Student: The target is the co-chaperone DjlA N-terminal domain-containing protein from Hyphomicrobiales.

Target sequence: MLDRFLSLITDLTEGPQEAFGDDDYRLAAAALLVHVMAVDGRVSDTERARIEAVLASGFALSAADTGRLIERAIDAEASADSWTSFADLLAKRLDEDGRRRIVDMMWSVVLADGAAAELEEAVVERAAALMGVEAPRR

Starting nanobody, numbered sequentially along the chain: QVQLQESGGGLVQAGGSLRLSCAASGNISSIFFMGWYRQAPGKEREFVAAIFNADLISYADSVKGRFTISRDNAKNTVYLQMNSLKPEDTAVYYCASGSFAYWGQGTQVTVSS

The two are predicted to dock like this:
């Protein structure tokens, strides 16, 4: 009885939760952000906070929804055979402006401290190429 | 298509200030970030500063505290206020936008001793 009442209050105060299903492009985008920051195979709390700010701003998500998205993205990135599958999904689901927005979010993450590591830069450039939005030249 | 035009470069004494402008025109609704890069003779192009969607701003360590990036959405223009200039800031400064799909032609900044 009490537990059901508390659940109802929680639902009313927090609103509907985002599901972030396997085909949600926001999940694929978040998984790319997790991948580019997890060069040693995991994401630190500092790196997670940076990704959280980018996702919340980029997708206009609440803090609660952003947290759920990141947890799903960590699992999806860890389970994928190749991170390029996320870029491929985004290429199928988004128009050119949407794909550029995702690449811009990746650049925001890797440039947060004022310089991208070479490996991070290479991942972003390859993702942009896979999504057909690579830079003309440097 | 987006066109980027830099302005505000010039010759200045060390310790001086300049303000660079990058005006965007064309299909500007597709612009998600604008940033500044610079290239000194014989060196690779290096990141200086960028302003991304919302309030996310990044600076290279070499310019933190001296340079300030800002945006005027009404004019579709990004500014780089450069204070306490040093001879090592001498370079061509380029504006870039939209996943680096669009680049300006560059503006020369020369800081004399």
């Amino acid at each position: 009885m009490l537990d059901r009442f508390l659940s109802l209050i929680t639902d009313l105060t927090e609103g509907p939760q985002e599901a972030f299903g396997d085909d949600d492009y926001r999940l694929a985008a978040a998984a790319l952000l997790v991948h580019v920051m997890a060069v040693d195979g995991r994401v630190s709390d500092t790196e997670r906070a940076r990704i959280e700010a980018v996702l919340a701003s980029g997708f206009a998500l609440s803090a609660a929804d952003t947290g759920r998205l990141i947890e799903r993205a960590i699992d999806a990135e860890a389970s994928a055979d190749s991170w390029t599958s996320f870029a491929d999904l985004l290429a199928k689901r988004l128009d050119e402006d949407g794909r550029r927005r995702i690449v811009d979010m990746m650049w925001s993450v890797v440039l947060a401290d004022g310089a991208a590591a070479e490996l991070e830069e290479a991942v972003v450039e390859r993702a942009a190429a896979l999504m057909g939005v690579e830079a003309p030249r440097r | 298509q987006v066109q980027l035009q830099e302005s505000g470069g010039g010759l200045v004494q060390a310790g001086g200030s300049l303000r660079l402008s990058c005006a965007a025109s064309g299909n500007i609704s597709s612009i998600f970030f604008m940033g500044w890069y610079r290239q000194a003779p014989g060196k690779e192009r290096e990141f200086v500063a960028a302003i991304f969607n919302a309030d996310l701003i990044s600076y290279a360590d070499s310019v933190k505290g001296r340079f300030t990036i800002s945006r005027d959405n009404a004019k579709n223009t990004v500014y780089l206020q450069m204070n306490s200039l040093k001879p090592e800031d001498t370079a061509v400064y380029y504006c870039a936008s939209g996943s680096f799909a669009y680049w300006g032609q560059g503006t020369q900044v020369t800081v004399s001793s």

Tutor: Every structure and binding outcome here comes from computed models of the complex, not from measurement.

Student: What does F32R, in the nanobody's CDR1, do in the first trial?

Tutor: It is predicted to bind far worse. F32 lies against the target's D97, R101 and D104, whereas the arginine variant has no reliable docked position. Arginine might seem suited to those aspartates, but it gives up the aromatic ring and would bring a positive charge near R101, either of which could be the cost.

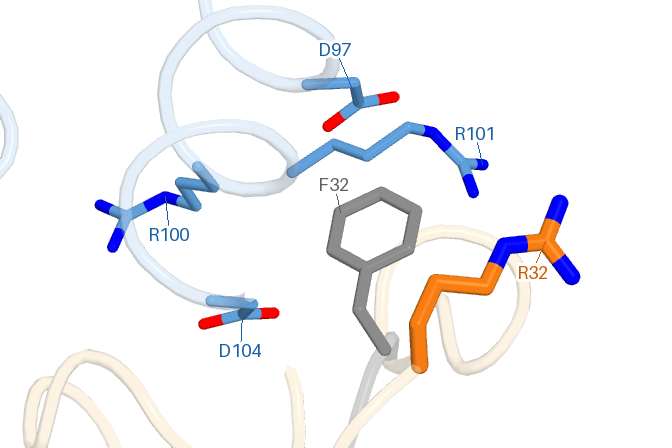
F32R laid onto the earlier pose near D97, R100, R101 and D104, with the old side chain gray, the new one orange and target residues blue. Throughout, dashed lines are the polar contacts of just the one model drawn; the discussion ignores those that don't recur across predictions.

Student: What about its neighbor, with F33Y?

Tutor: The modelled interface deteriorates sharply. F33 rests against the target's D104, and with tyrosine the complex cannot be modelled with confidence. Only a hydroxyl is added, so I infer that this spot has little room for extra length or a polar tip.

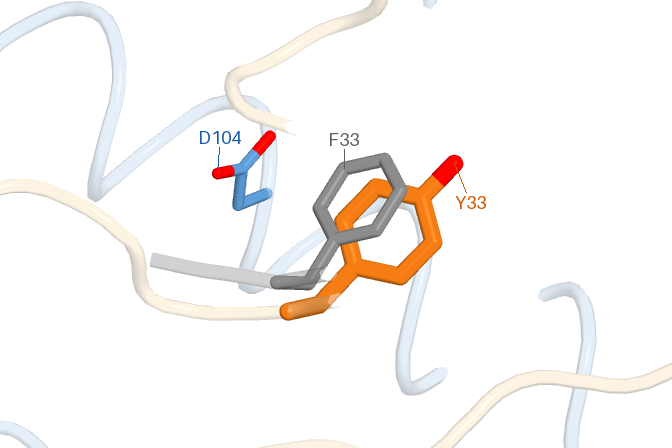
F33Y beside the target's D104.

Student: How does A101I fare in CDR3?

Tutor: It is expected to be a much weaker binder. The alanine only grazes the target's R100 and P136, and the isoleucine variant finds no dependable pose. A branched side chain may crowd this edge, though such faint contacts don't explain so large a loss.

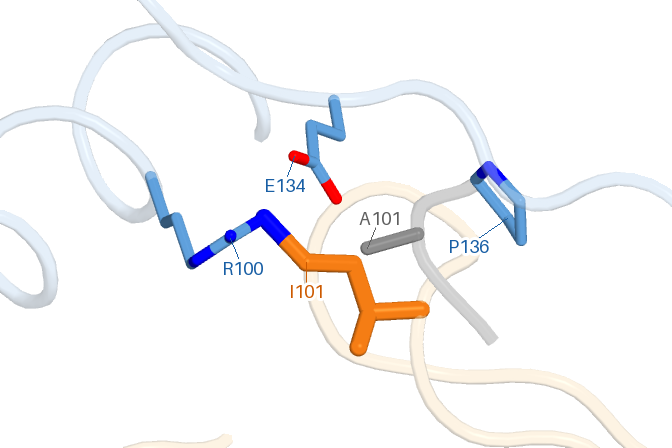
A101I near the target's R100, E134 and P136.

Student: And S99K, in the same loop?

Tutor: That is predicted to destabilize the complex greatly. S99 hydrogen-bonds to the target's D104 and the backbone of R100, and sits against V103. With lysine, the binder's placement becomes uncertain. A long, charged chain probably cannot reproduce the close fit of a small serine.

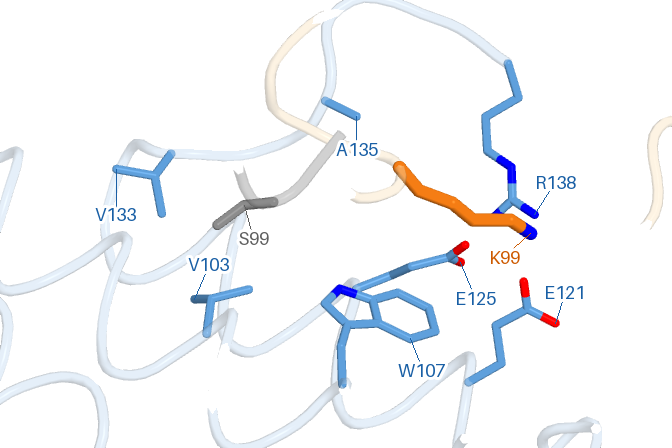
S99K laid onto the earlier pose, with target residues including V103, W107 and E121.

Student: What happens with F52L in CDR2?

Tutor: The modelled interface deteriorates. F52 lies against the target's W107, S108 and L111, while leucine merely brushes S57. The binder gains contacts elsewhere, including a hydrogen bond from N27 to the target's D97, but its S99 loses the bond to R100's backbone. Leucine seems too small to replace the ring. The starting design remains the baseline.

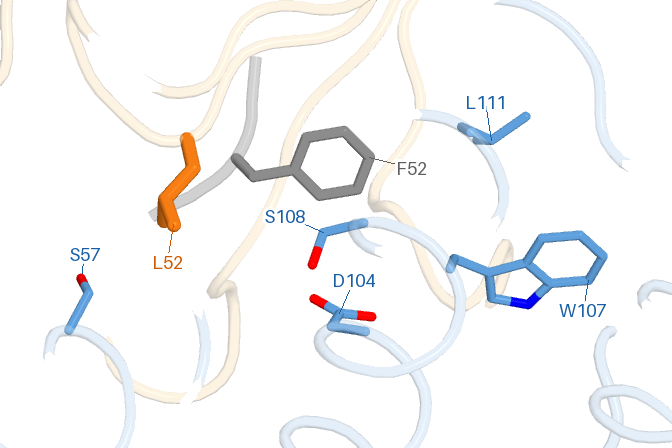
F52L among the target's S57, D104, W107, S108 and L111.

Student: What does F33L do?

Tutor: This variant is predicted to bind better, and it becomes the baseline. L33 keeps the contact with the target's D104, adds a backbone hydrogen bond to it and reaches W107. The binder's F52 also shifts from W107 toward D104. Taken with the tyrosine result, this suggests that a compact, nonpolar side chain lets the loop settle against the target helix.

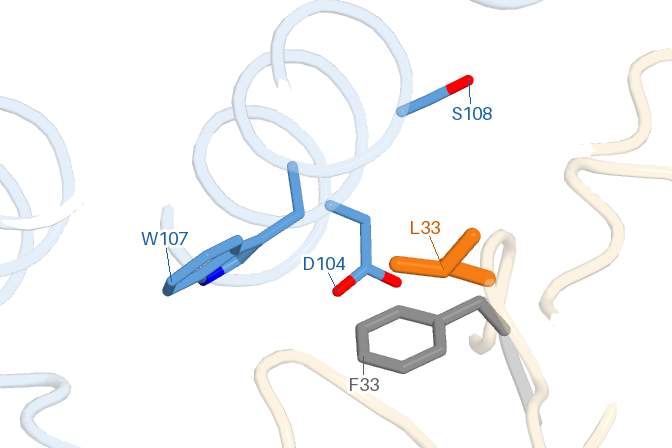
F33L with the target's D104, W107 and S108.

Student: With L33 in place, how does S30V in CDR1 compare?

Tutor: Predicted binding is about the same, so the edit is not kept. Serine and valine both lean on the target's D97, which suggests that the hydroxyl contributes little here.

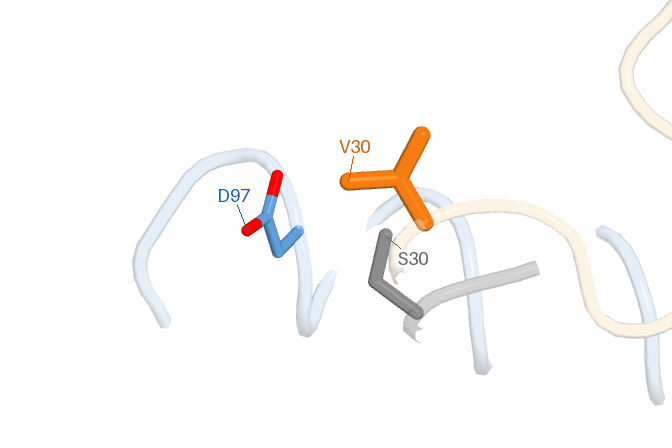
S30V next to the target's D97.

Student: And N53T in CDR2?

Tutor: The modelled interface holds roughly steady, and the baseline keeps its asparagine. N53 hydrogen-bonds to the target's S57, which the shorter threonine hardly reaches. That bond appears to be dispensable.

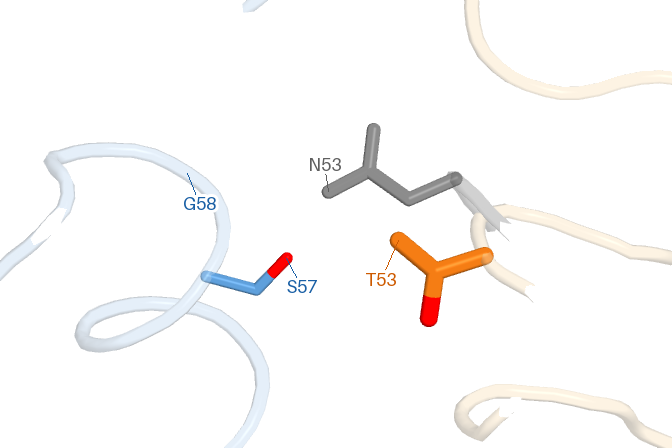
N53T near the target's S57 and G58.

Student: What comes of F52K?

Tutor: It is expected to be a far weaker binder. In this baseline, F52 spreads across the target's V54, S57, G58, D104, M105 and S108, but the lysine variant has no trustworthy pose. Despite the nearby aspartate, burying a charge here is probably costly. Since leucine also fell short, the broad nonpolar ring seems to be what matters.

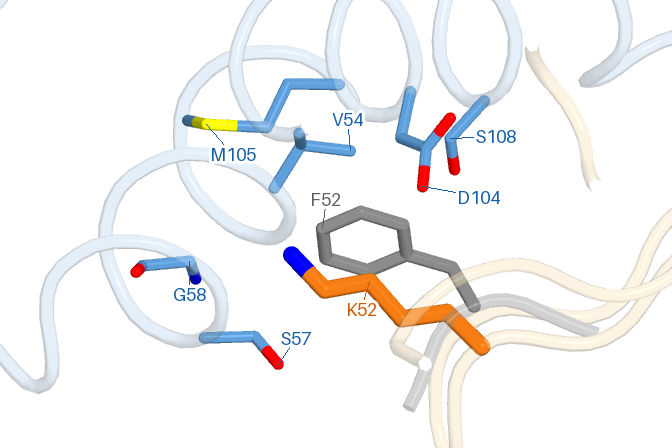
F52K laid onto the earlier pose, with the target's V54, S57, G58, D104, M105 and S108.

Student: How does F32Y turn out?

Tutor: It is predicted to stabilize the complex, and it joins L33 in the baseline. Tyrosine retains phenylalanine's contacts with the target's R101 and D104, including the backbone hydrogen bond to D104. Elsewhere, the binder's F100 gains contact with the target's L111. Unlike arginine, tyrosine preserves the ring, and its hydroxyl may suit the charged surroundings. No new hydrogen bond accounts for the gain, though.

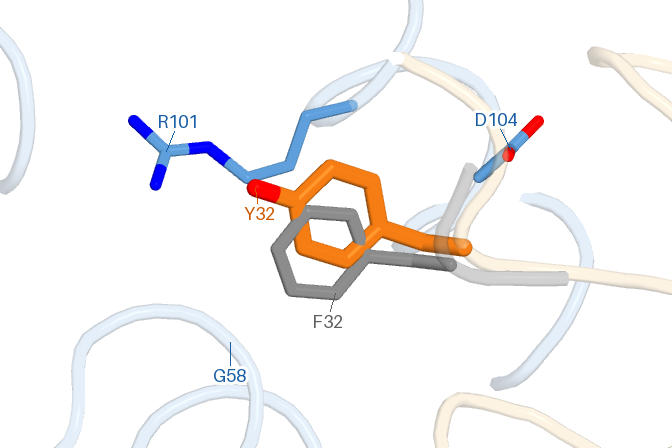
F32Y with the target's G58, R101 and D104.

Student: What about L56I in CDR2?

Tutor: The modelled interface improves, so I56 is carried forward with Y32 and L33. Leucine touches the target's A53 and V54, whereas isoleucine lies along R50, A53 and S57. The binder's D55 also gains a hydrogen bond to S57, although its F100 loses contact with L111. Branching closer to the backbone may seat the loop better on this helix.

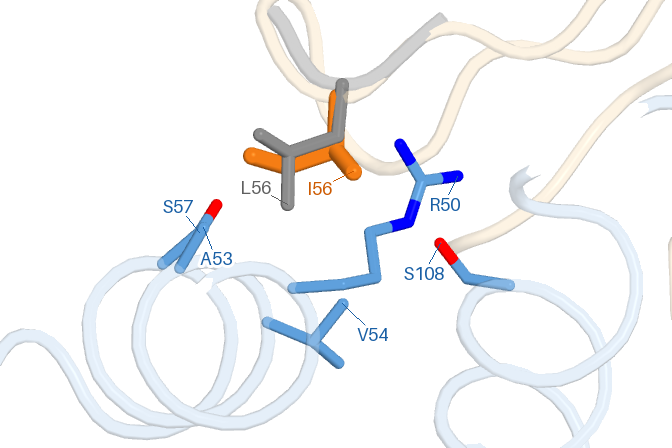
L56I with the target's R50, A53, V54, S57 and S108.

Student: Does S29R in CDR1 change anything?

Tutor: The prediction hardly moves, and the edit is dropped. Both serine and arginine only skim the target's D97. An opposite charge nearby does not guarantee a salt bridge, and none appears here.

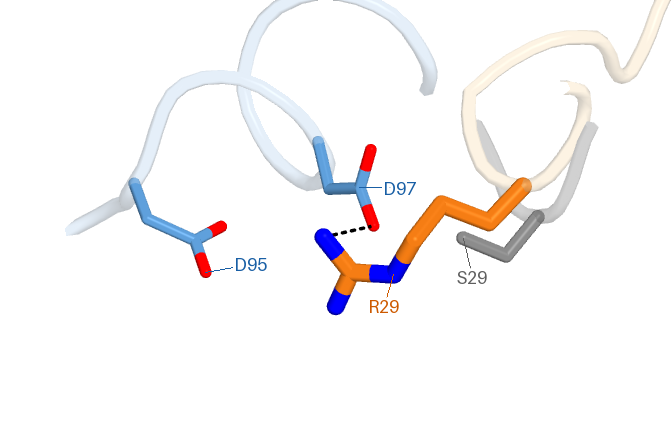
S29R near the target's D95 and D97.

Student: What does G98P do in CDR3?

Tutor: It is expected to bind about as well, so the baseline stays. Glycine lightly touches the target's D104 and W107, and proline only D104. The binder's Y32 picks up a hydrogen bond to D97 without a net benefit. The loop apparently tolerates a stiffer backbone here.

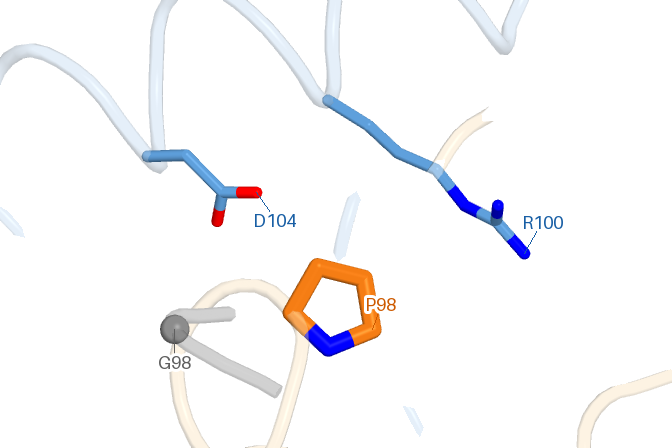
G98P near the target's R100 and D104.

Student: And F100L, further along that loop?

Tutor: The complex is predicted to be about as stable, and phenylalanine stays. F100 rests on the target's W107, while leucine makes only a glancing contact with A135. Pairing the aromatic rings looks useful, but evidently adds little in these models.

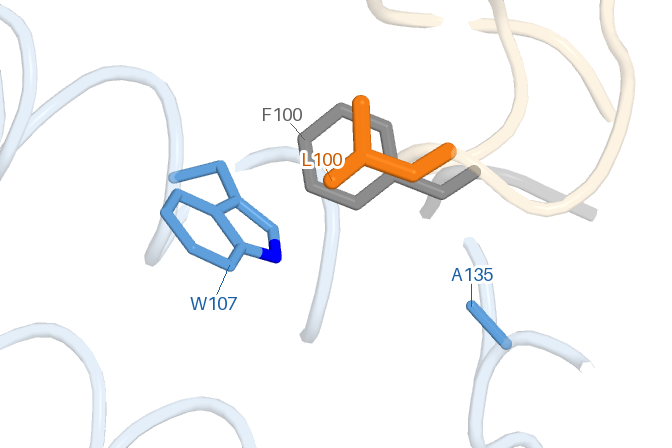
F100L with the target's W107 and A135.

Student: How does S58L fare in CDR2?

Tutor: It is predicted to bind worse. S58 hydrogen-bonds to the target's R50 and the backbone of L111. Leucine touches S108, L111 and A112 but makes neither bond, and the binder's I56 and I57 lose their hold on R50 too. A new bond from the binder's S29 to D97 does not compensate. I infer that the small hydroxyl anchors this region better than added nonpolar bulk.

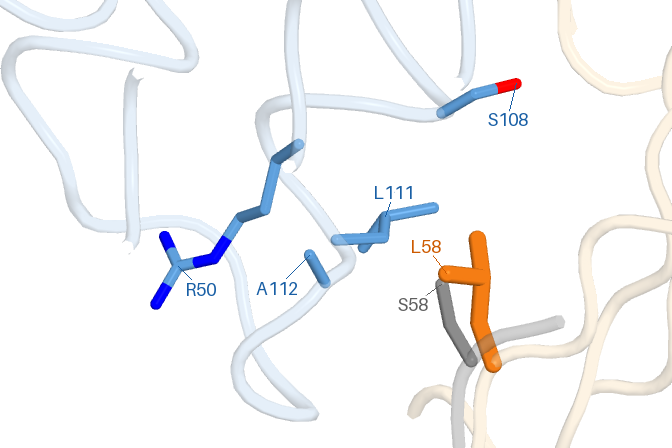
S58L among the target's R50, S108, L111 and A112.

Student: What does S99K do on the current baseline?

Tutor: The modelled interface deteriorates, though less severely than in the earlier trial. Lysine lies against the target's W107 and forms a salt bridge with E121, and the binder's Y32 gains a hydrogen bond to D97. However, the backbone hydrogen bond from position 99 to D104 is gone. Accommodating the long chain may pull the loop away from D104, at a cost the salt bridge cannot repay.

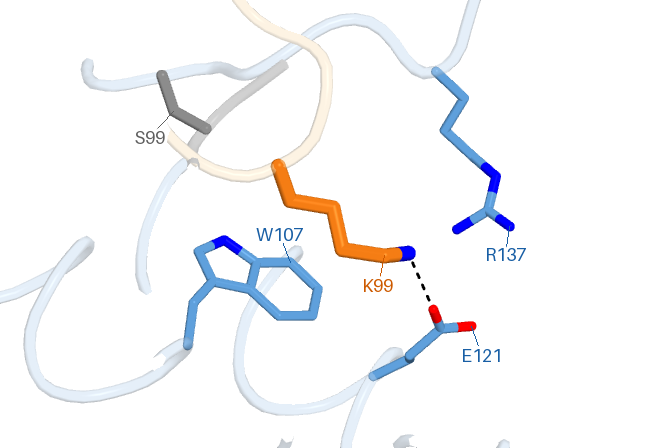
S99K with the old binder laid onto the new pose, showing the target's W107, E121 and R137.

Student: What about S30R in CDR1?

Tutor: Predicted binding is essentially unchanged, and the edit is not kept. Serine's contact with the target's D97 becomes a hydrogen bond from the arginine's backbone, with no salt bridge. The binder's G98 gains a backbone bond to R100 and its F100 touches L111, while I56 loses R50. As with valine, the side chain at position 30 seems to matter little.

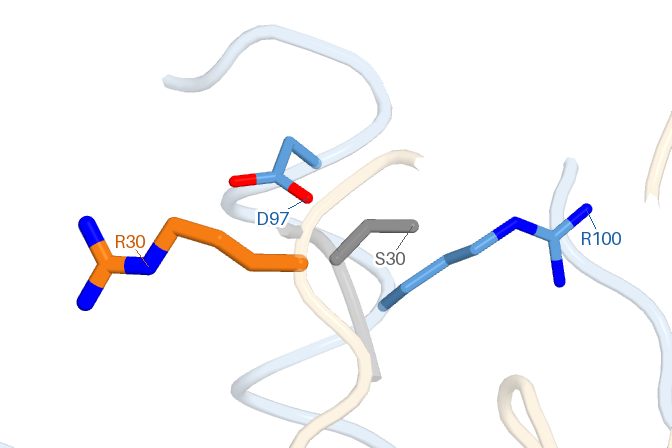
S30R near the target's D97 and R100.

Student: Which design is best overall?

Tutor: The one carrying F33L, F32Y and L56I. It is predicted to bind far better than the starting nanobody, and its interface is modelled with confidence.

Final sequence: QVQLQESGGGLVQAGGSLRLSCAASGNISSIYLMGWYRQAPGKEREFVAAIFNADIISYADSVKGRFTISRDNAKNTVYLQMNSLKPEDTAVYYCASGSFAYWGQGTQVTVSS

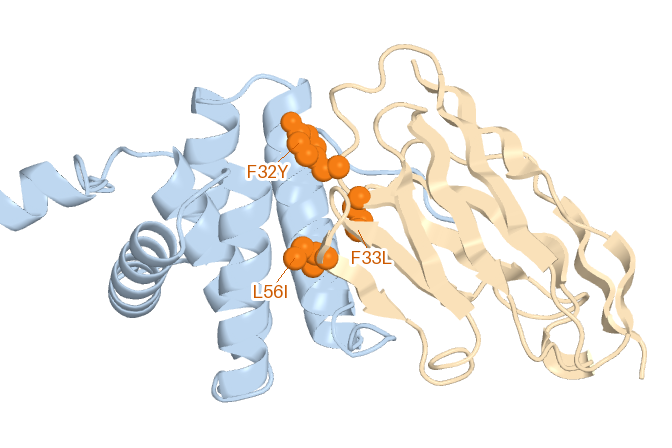
The whole final complex, with the target pale blue, the binder pale orange and the side chains that differ from the start as orange spheres.

Student: So what does this target want from a binder?

Tutor: The predictions favor a close fit around the target's D104, which takes backbone hydrogen bonds from the binder's Y32, L33 and S99. Position 32 does best with an aromatic ring, especially tyrosine, position 33 with a compact leucine, and position 99 with serine rather than lysine.

In CDR2, they favor phenylalanine at 52, spanning the target's S57 and G58 on one helix and D104, M105 and S108 on another. Isoleucine at 56 suits the surface of R50, A53 and S57, and serine at 58 links R50 to the backbone of L111. The binder's framework F47 also covers the target's L111 and G114, though no trial tests it.

Binder positions 29, 30, 53, 98 and 100 tolerate the edits tried without a predicted gain. The models argue against long positive side chains at 32, 52 and 99, even with acidic target residues nearby, and against tyrosine at 33, leucine at 52 or 58, and isoleucine at 101.